Biochemist: The target is a CopG family transcriptional regulator, possibly just one domain of it, with this sequence: MTETTRTTVTLNKSYMRLVEELVDVFGTTKAQVISNIVEYFLNDNKNDALLDKLRARKRKEIPPSDLEVDNKIKKYLSISDKIPFNVFVEHLRLDIDYAVNHLDEWAKRYDFKFIDNKIVVSK

The starting design is a 69-residue minibinder: SREMLLEKMRSINRILDRLSRIERRLQELRRASGGGGDEGINEAIRIIRRAIRTLEEIFDIYFEMALDQ

A model of the two together, with the target as the first chain:
Amino acid sequence: MTETTRTTVTLNKSYMRLVEELVDVFGTTKAQVISNIVEYFLNDNKNDALLDKLRARKRKEIPPSDLEVDNKIKKYLSISDKIPFNVFVEHLRLDIDYAVNHLDEWAKRYDFKFIDNKIVVSK
Amino acid sequence: SREMLLEKMRSINRILDRLSRIERRLQELRRASGGGGDEGINEAIRIIRRAIRTLEEIFDIYFEMALDQ
């Protein structure tokens, strides 16, 4: 941010409309949104988390119910006995801090362990 | 097939387990050398973490495919 330069860009109208929708989501102005998009594209490994946040905010997504979470956890554990934690949480569509706070409860309820940042079903 | 997807996910997990062990040893080595002053150890940790993230993304692809079946 301390070393910046300015340029002018022309964007397709459909892309500019998307930029406008991202104001107050991924920047305070259209210019800041465009700058942040370029930064995230050039830094690749940030795009997926940002896109997930934008999709959630734009749709006004209803948080999953406890029954929905229960059904999802049971389904995921039926597919693999070892799941990286970030994959597990991403598919639950829950906040990572919320998932961490519930991890001990879930481990007891669904009979898994948390080892090396993975959800591990015994044997 | 479902069996192929499960085998792919298991294979990725084996690699992830080895990378996690390597990272732990590098973190221990960095701690023993006075906390992150060694650029070689810091770079090795960075490379290992990137490899772990990439493999988790590949795991996610197979996981998504298995969920769709």

How does it sit?

Structural biologist: It uses two helices. On the first, L6 rests against target I79, N13 hydrogen-bonds to the backbone of target K82, and L16 lies along target K118. Binder D17 forms salt bridges with both lysines, and R24 pairs with target D116.

On the second, F59, F63 and L67 cover a largely hydrophobic target surface made of Y76, I79, I83, P84, V87 and H91. Binder E56 hydrogen-bonds to target N86, and D60 and E64 to H91. All structures and binding effects here are computed and would need testing in the laboratory.

Biochemist: What does S20D do on the first helix?

Structural biologist: It is predicted to be neutral. The serine has no stable partner, whereas the aspartate forms a salt bridge with target K118 and the binder shifts position. The new ion pair brings no clear advantage, so the starting design remains the baseline, the best so far.

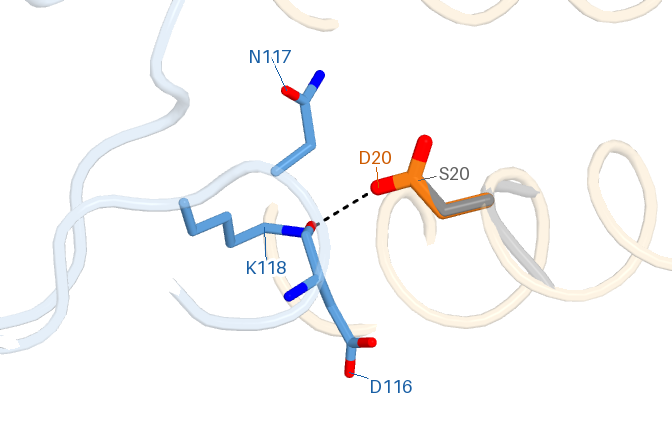
S20D near target D116, N117 and K118, with the old binder overlaid on the new pose, the old side chain gray, the new one orange and target residues blue. Here and below, any dashes link polar atoms that lie close in one sampled model; the discussion ignores those that don't recur across predictions.

Biochemist: What about E56K, A66V and L67F together on the second helix?

Structural biologist: Predicted affinity falls sharply, and the binder cannot be placed reliably. In the baseline, E56 meets target P84 and N86, A66 grazes target I79, and L67 nestles among target K75, Y76, I79 and H91. This candidate alone cannot separate the charge reversal from the added bulk.

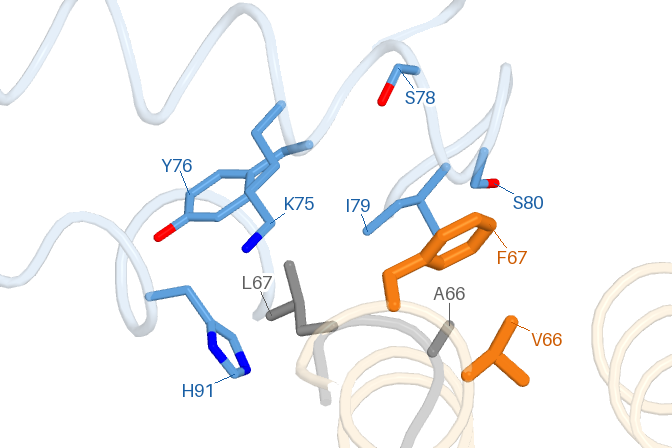
L67F and A66V overlaid on the baseline pose, near target Y76, I79 and H91.

Biochemist: And L16M, back on the first helix?

Structural biologist: That is expected to enhance affinity, and it becomes the baseline. Both residues lie against target K118, so the partner is unchanged. A lysine has a hydrocarbon stem below its charged tip, and flexible, unbranched methionine may fit along it better.

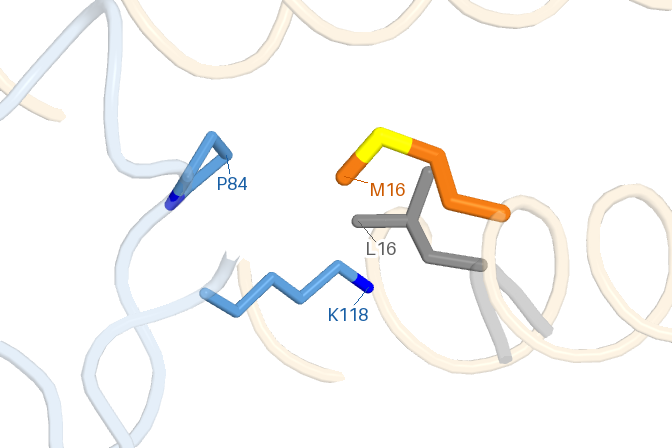
L16M beside target P84 and K118.

Biochemist: How does a candidate with N13D, F59W and A66L compare?

Structural biologist: It is inferior by the score. D13 gains a salt bridge to target K118 but gives up the asparagine's hold on K82. W59 keeps the phenylalanine's partners and reaches target S80, while position 66 stays against I79. Elsewhere, binder D60 leans on target H91, but L6 loses I79 and F63 loses I83 and V87. The larger side chains may prop the surfaces apart, though no mutation is isolated.

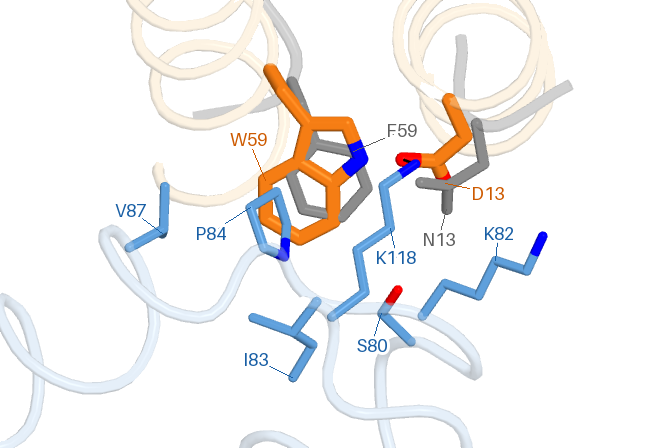
F59W and N13D among target S80, K82, I83, P84, V87 and K118.

Biochemist: What happens with F63H?

Structural biologist: It is predicted to be strongly deleterious, and no dependable arrangement of the complex emerges. Binder F63 sits amid target Y76, I79, I83, V87 and H91. Histidine retains a ring, but a smaller, polar one that probably suits this greasy patch poorly.

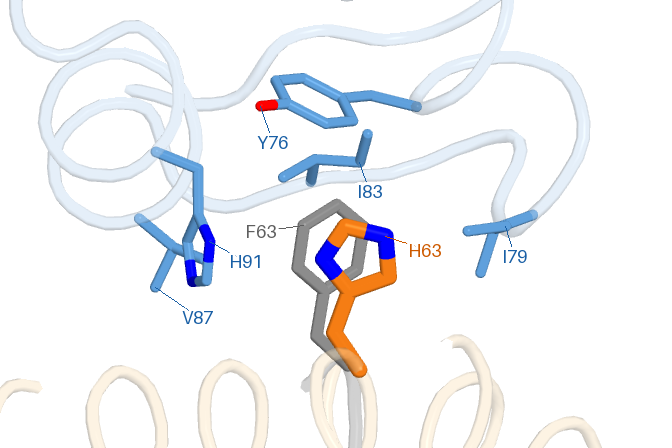
F63H overlaid on the baseline pose, among target Y76, I79, I83, V87 and H91.

Biochemist: Suppose the first helix takes R2M, L6V and D17R.

Structural biologist: That is expected to reduce affinity greatly, with the binder's position left uncertain. R2 only brushes target S78 and I79, while L6 rests on I79 and D17 pairs with target K82 and K118. Arginine would put a positive charge beside those lysines, and valine would shorten a hydrophobic contact. Either could contribute.

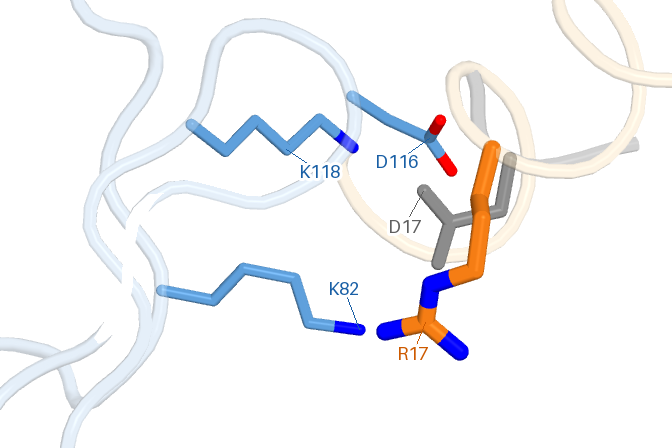
D17R overlaid on the baseline pose, near target K82, D116 and K118.

Biochemist: How does F59L fare?

Structural biologist: It is far inferior by the score and yields no trustworthy placement. Binder F59 spreads over target I83, P84 and V87. Leucine is also hydrophobic, so I infer that the ring's size and flat face matter, as they often do against proline.

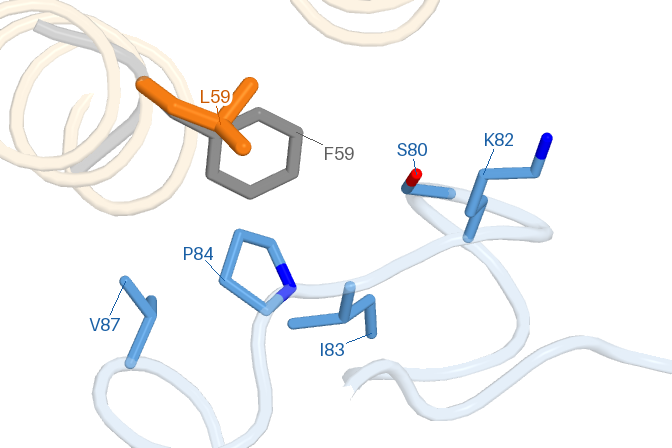
F59L overlaid on the baseline pose, near target I83, P84 and V87.

Biochemist: What is the effect of R24L?

Structural biologist: Predicted affinity drops steeply, and the binding mode becomes unclear. The arginine forms a salt bridge with D116 in a target loop. Leucine offers that carboxylate neither a charge nor a hydrogen bond, which may cost the first helix an anchor.

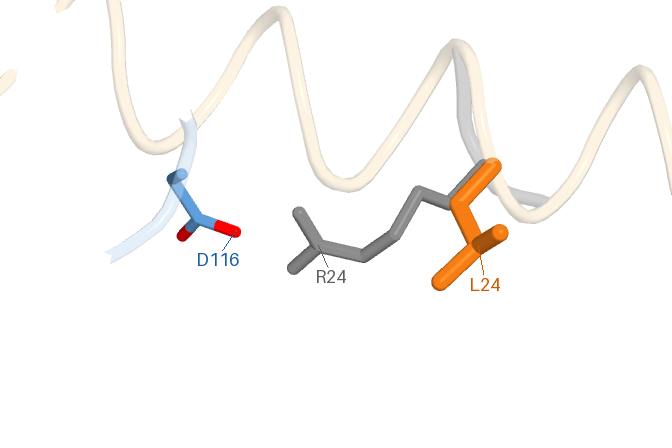
R24L overlaid on the baseline pose, beside target D116.

Biochemist: And F63L?

Structural biologist: It is predicted to be highly deleterious. Leucine keeps target I79 and H91 but no longer reaches Y76, I83 or V87, and binder L67 loses H91. New contacts from binder M16, E56 and I61 to target P84, N86 and L50, respectively, do not compensate. Leucine seems too small to span the patch.

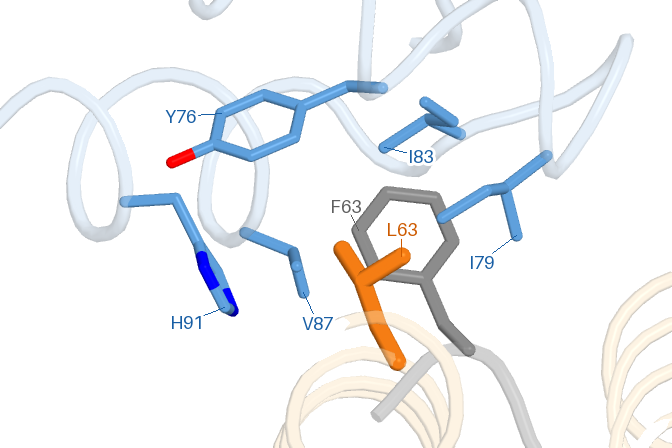
F63L among target Y76, I79, I83, V87 and H91.

Biochemist: What does R24I give?

Structural biologist: It is expected to reduce affinity markedly, again without a credible placement. Like leucine, isoleucine cannot replace the salt bridge to target D116. The similar result with a different shape points to the loss of arginine's long, charged side chain.

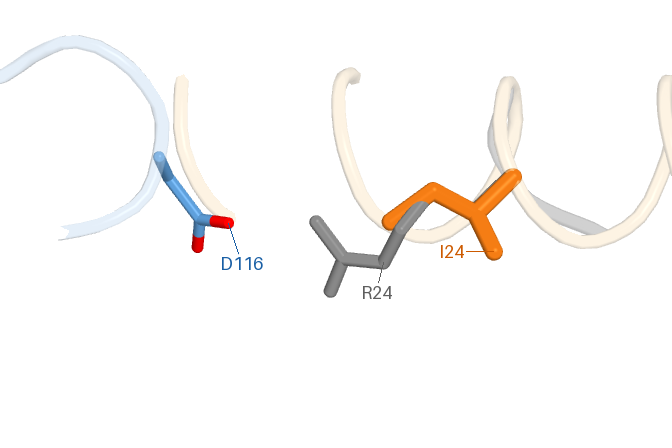
R24I overlaid on the baseline pose, beside target D116.

Biochemist: How about L67F by itself?

Structural biologist: Predicted affinity falls a long way, and the complex is poorly defined. Leucine fits among target K75, Y76, I79 and H91, where a rigid ring may be too bulky. This mutation could account for the result of the earlier combination containing it, though that does not clear E56K or A66V.

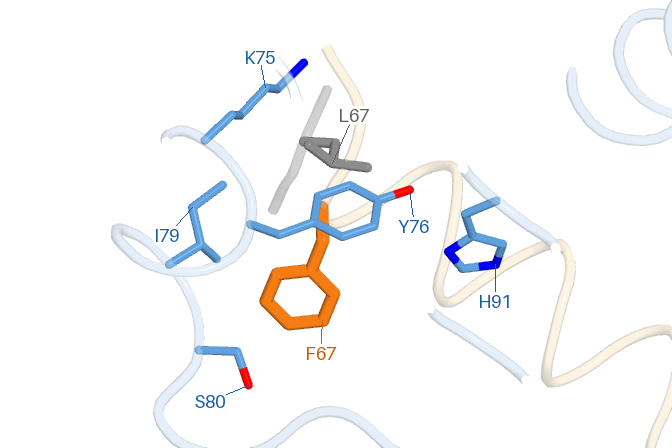
L67F near target K75, Y76, I79, S80 and H91.

Biochemist: What if R24N, F63R and L67F come together?

Structural biologist: The candidate is much inferior by the score, with no reliable docking. It gives up the ion pair with target D116, puts a charge where F63 covers target I79, I83 and V87, and includes the substitution at 67 that scores badly alone. Their shares cannot be separated.

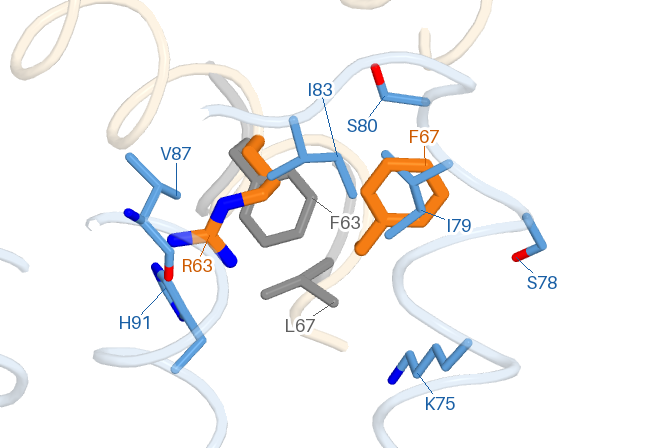
F63R and L67F overlaid on the baseline pose, near target K75, I79, I83, V87 and H91.

Biochemist: What comes of combining S20D, D60N and A66V?

Structural biologist: The set is predicted to be beneficial, and all three join L16M in the baseline. N60 keeps the aspartate's contact with target V87 and hydrogen bond to H91, while removing a negative charge near target E90. V66 lies against target I79, as alanine does. D20 pairs with target K118 but also presses against the like-charged D116, and K118 loses its hydrogen bond to the N13 side chain and its salt bridge to D17.

S20D alone is neutral in the starting design, so relief of repulsion at 60 or a fuller fit at 66 is a plausible explanation, but neither is isolated.

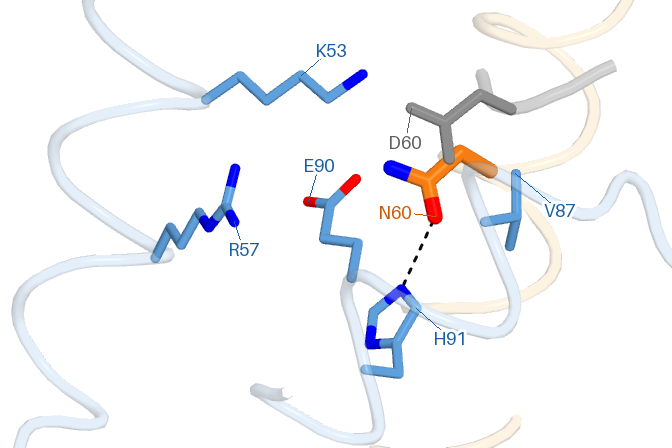
D60N near target V87, E90 and H91.

Biochemist: What does the charge reversal E56R do?

Structural biologist: It is expected to reduce affinity, so E56 stays. Glutamate and arginine both lie against target P84, and the contacts do not explain the difference.

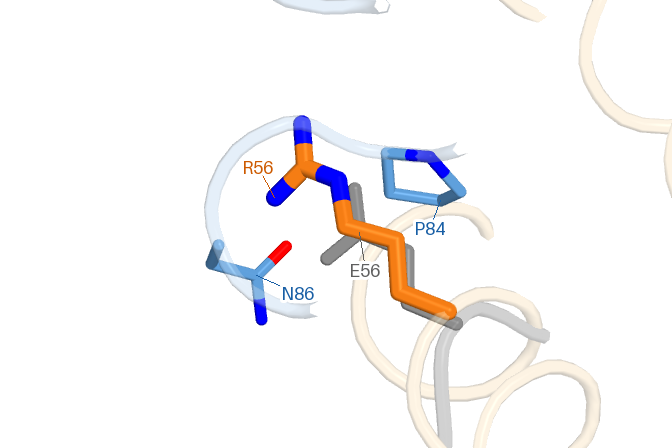
E56R near target P84 and N86, with the old binder overlaid on the new pose.

Biochemist: And the same swap further along, E64R?

Structural biologist: Predicted affinity rises, and this mutation is carried into the baseline. Arginine keeps the glutamate's contact with target H91 and adds a salt bridge to target E90, while binder N60 gains a hydrogen bond to E90 too. This acidic edge appears to suit a positive charge with a neutral donor beside it.

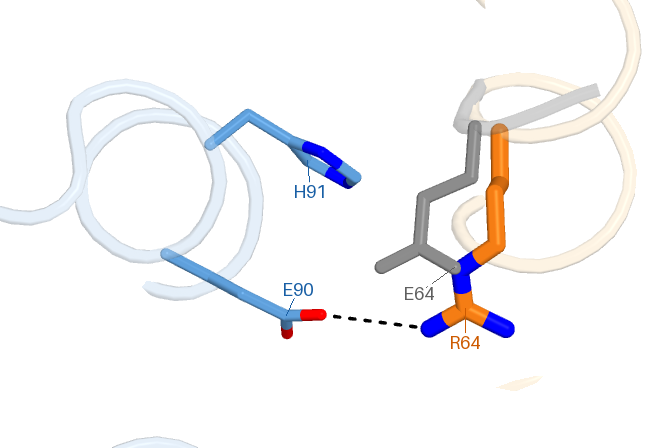
E64R beside target E90 and H91.

Biochemist: What about E57S?

Structural biologist: It is predicted to be neutral, leaving the baseline unchanged. The binder shifts, but neither glutamate nor serine makes a lasting contact with the target, which fits a position contributing little to the interface.

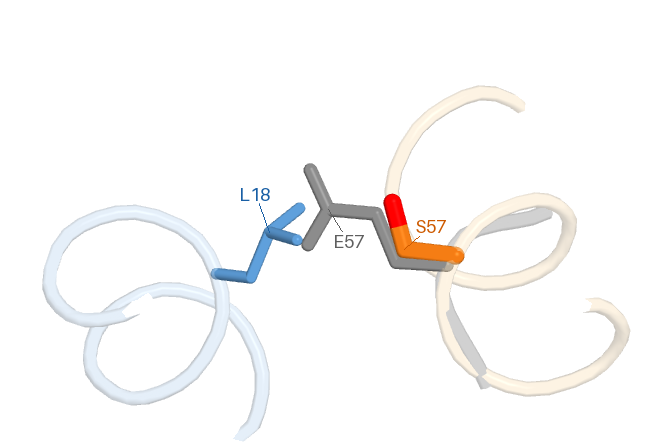
E57S with target L18, the old binder overlaid on the new pose.

Biochemist: How do E57L, N60S and L67E behave together?

Structural biologist: They are predicted to be severely deleterious. L57 merely skims target L51. S60 keeps target V87 and H91 but loses the hydrogen bond to E90. E67 hydrogen-bonds to target K75, Y76 and H91, yet gives up leucine's contact with I79.

The binder moves, with F63 leaving target V87 and D20 leaving D116, while D17 regains K118 and E56 regains N86. The added polar bonds may be a poor trade for hydrophobic contact, although no single mutation can be blamed.

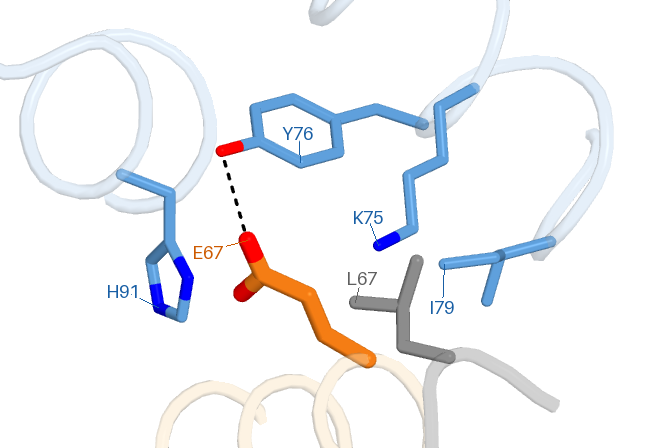
L67E among target K75, Y76, I79 and H91.

Biochemist: What happens with F63Y?

Structural biologist: It is expected to reduce affinity substantially. The ring still meets target I79, I83, V87 and H91, but a hydrogen bond to the backbone of Y76 replaces the snug contact with that residue. Burying a hydroxyl may cost more than the bond repays. Together with histidine and leucine, this suggests the site needs both phenylalanine's size and its nonpolar character.

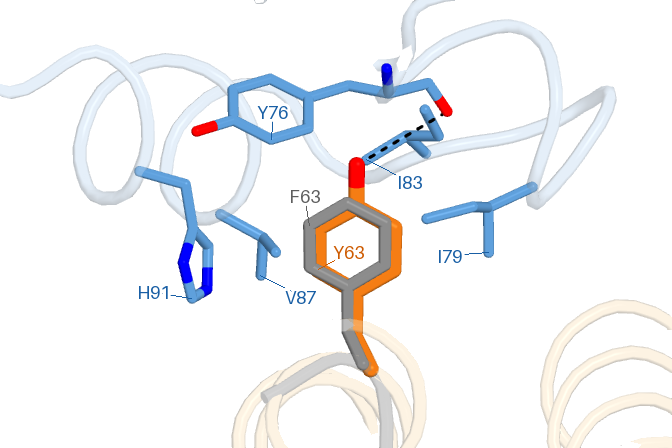
F63Y among target Y76, I79, I83, V87 and H91.

Biochemist: Which design comes out best overall?

Structural biologist: The one carrying L16M, S20D, D60N, E64R and A66V. It is far superior to the start by the score, and its interface is predicted with confidence. Its sequence is: SREMLLEKMRSINRIMDRLDRIERRLQELRRASGGGGDEGINEAIRIIRRAIRTLEEIFNIYFRMVLDQ

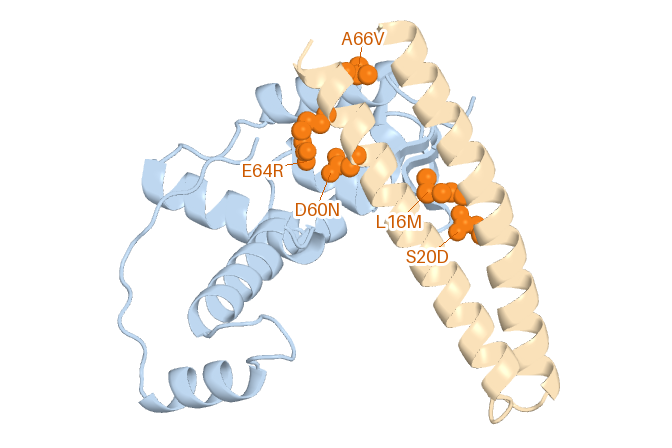
The whole final complex, with the target pale blue, the binder pale orange and side chains that differ from the start as orange spheres.

Biochemist: So what does this target want from a binder?

Structural biologist: The predictions favor a closely fitted hydrophobic center: phenylalanine at binder 59 over target I83, P84 and V87, phenylalanine at 63 across the patch from Y76 to H91, and leucine at 67 by Y76 and I79. Binder L6 and V66 also cover I79, and methionine at 16 is preferred along target K118.

Around that center they favor complementary charges, with binder R24 facing target D116, and R64 facing E90 with a neutral N60 nearby. Binder N13 and D17 engage target K82, and D20 pairs with K118, though their individual value is less certain, as is that of N60 and V66.

They disfavor leucine at 59, smaller or more polar residues at 63, phenylalanine at 67, hydrophobic replacements for R24 and arginine at 56. Above all, they argue against trading the hydrophobic fit at the center for an extra hydrogen bond.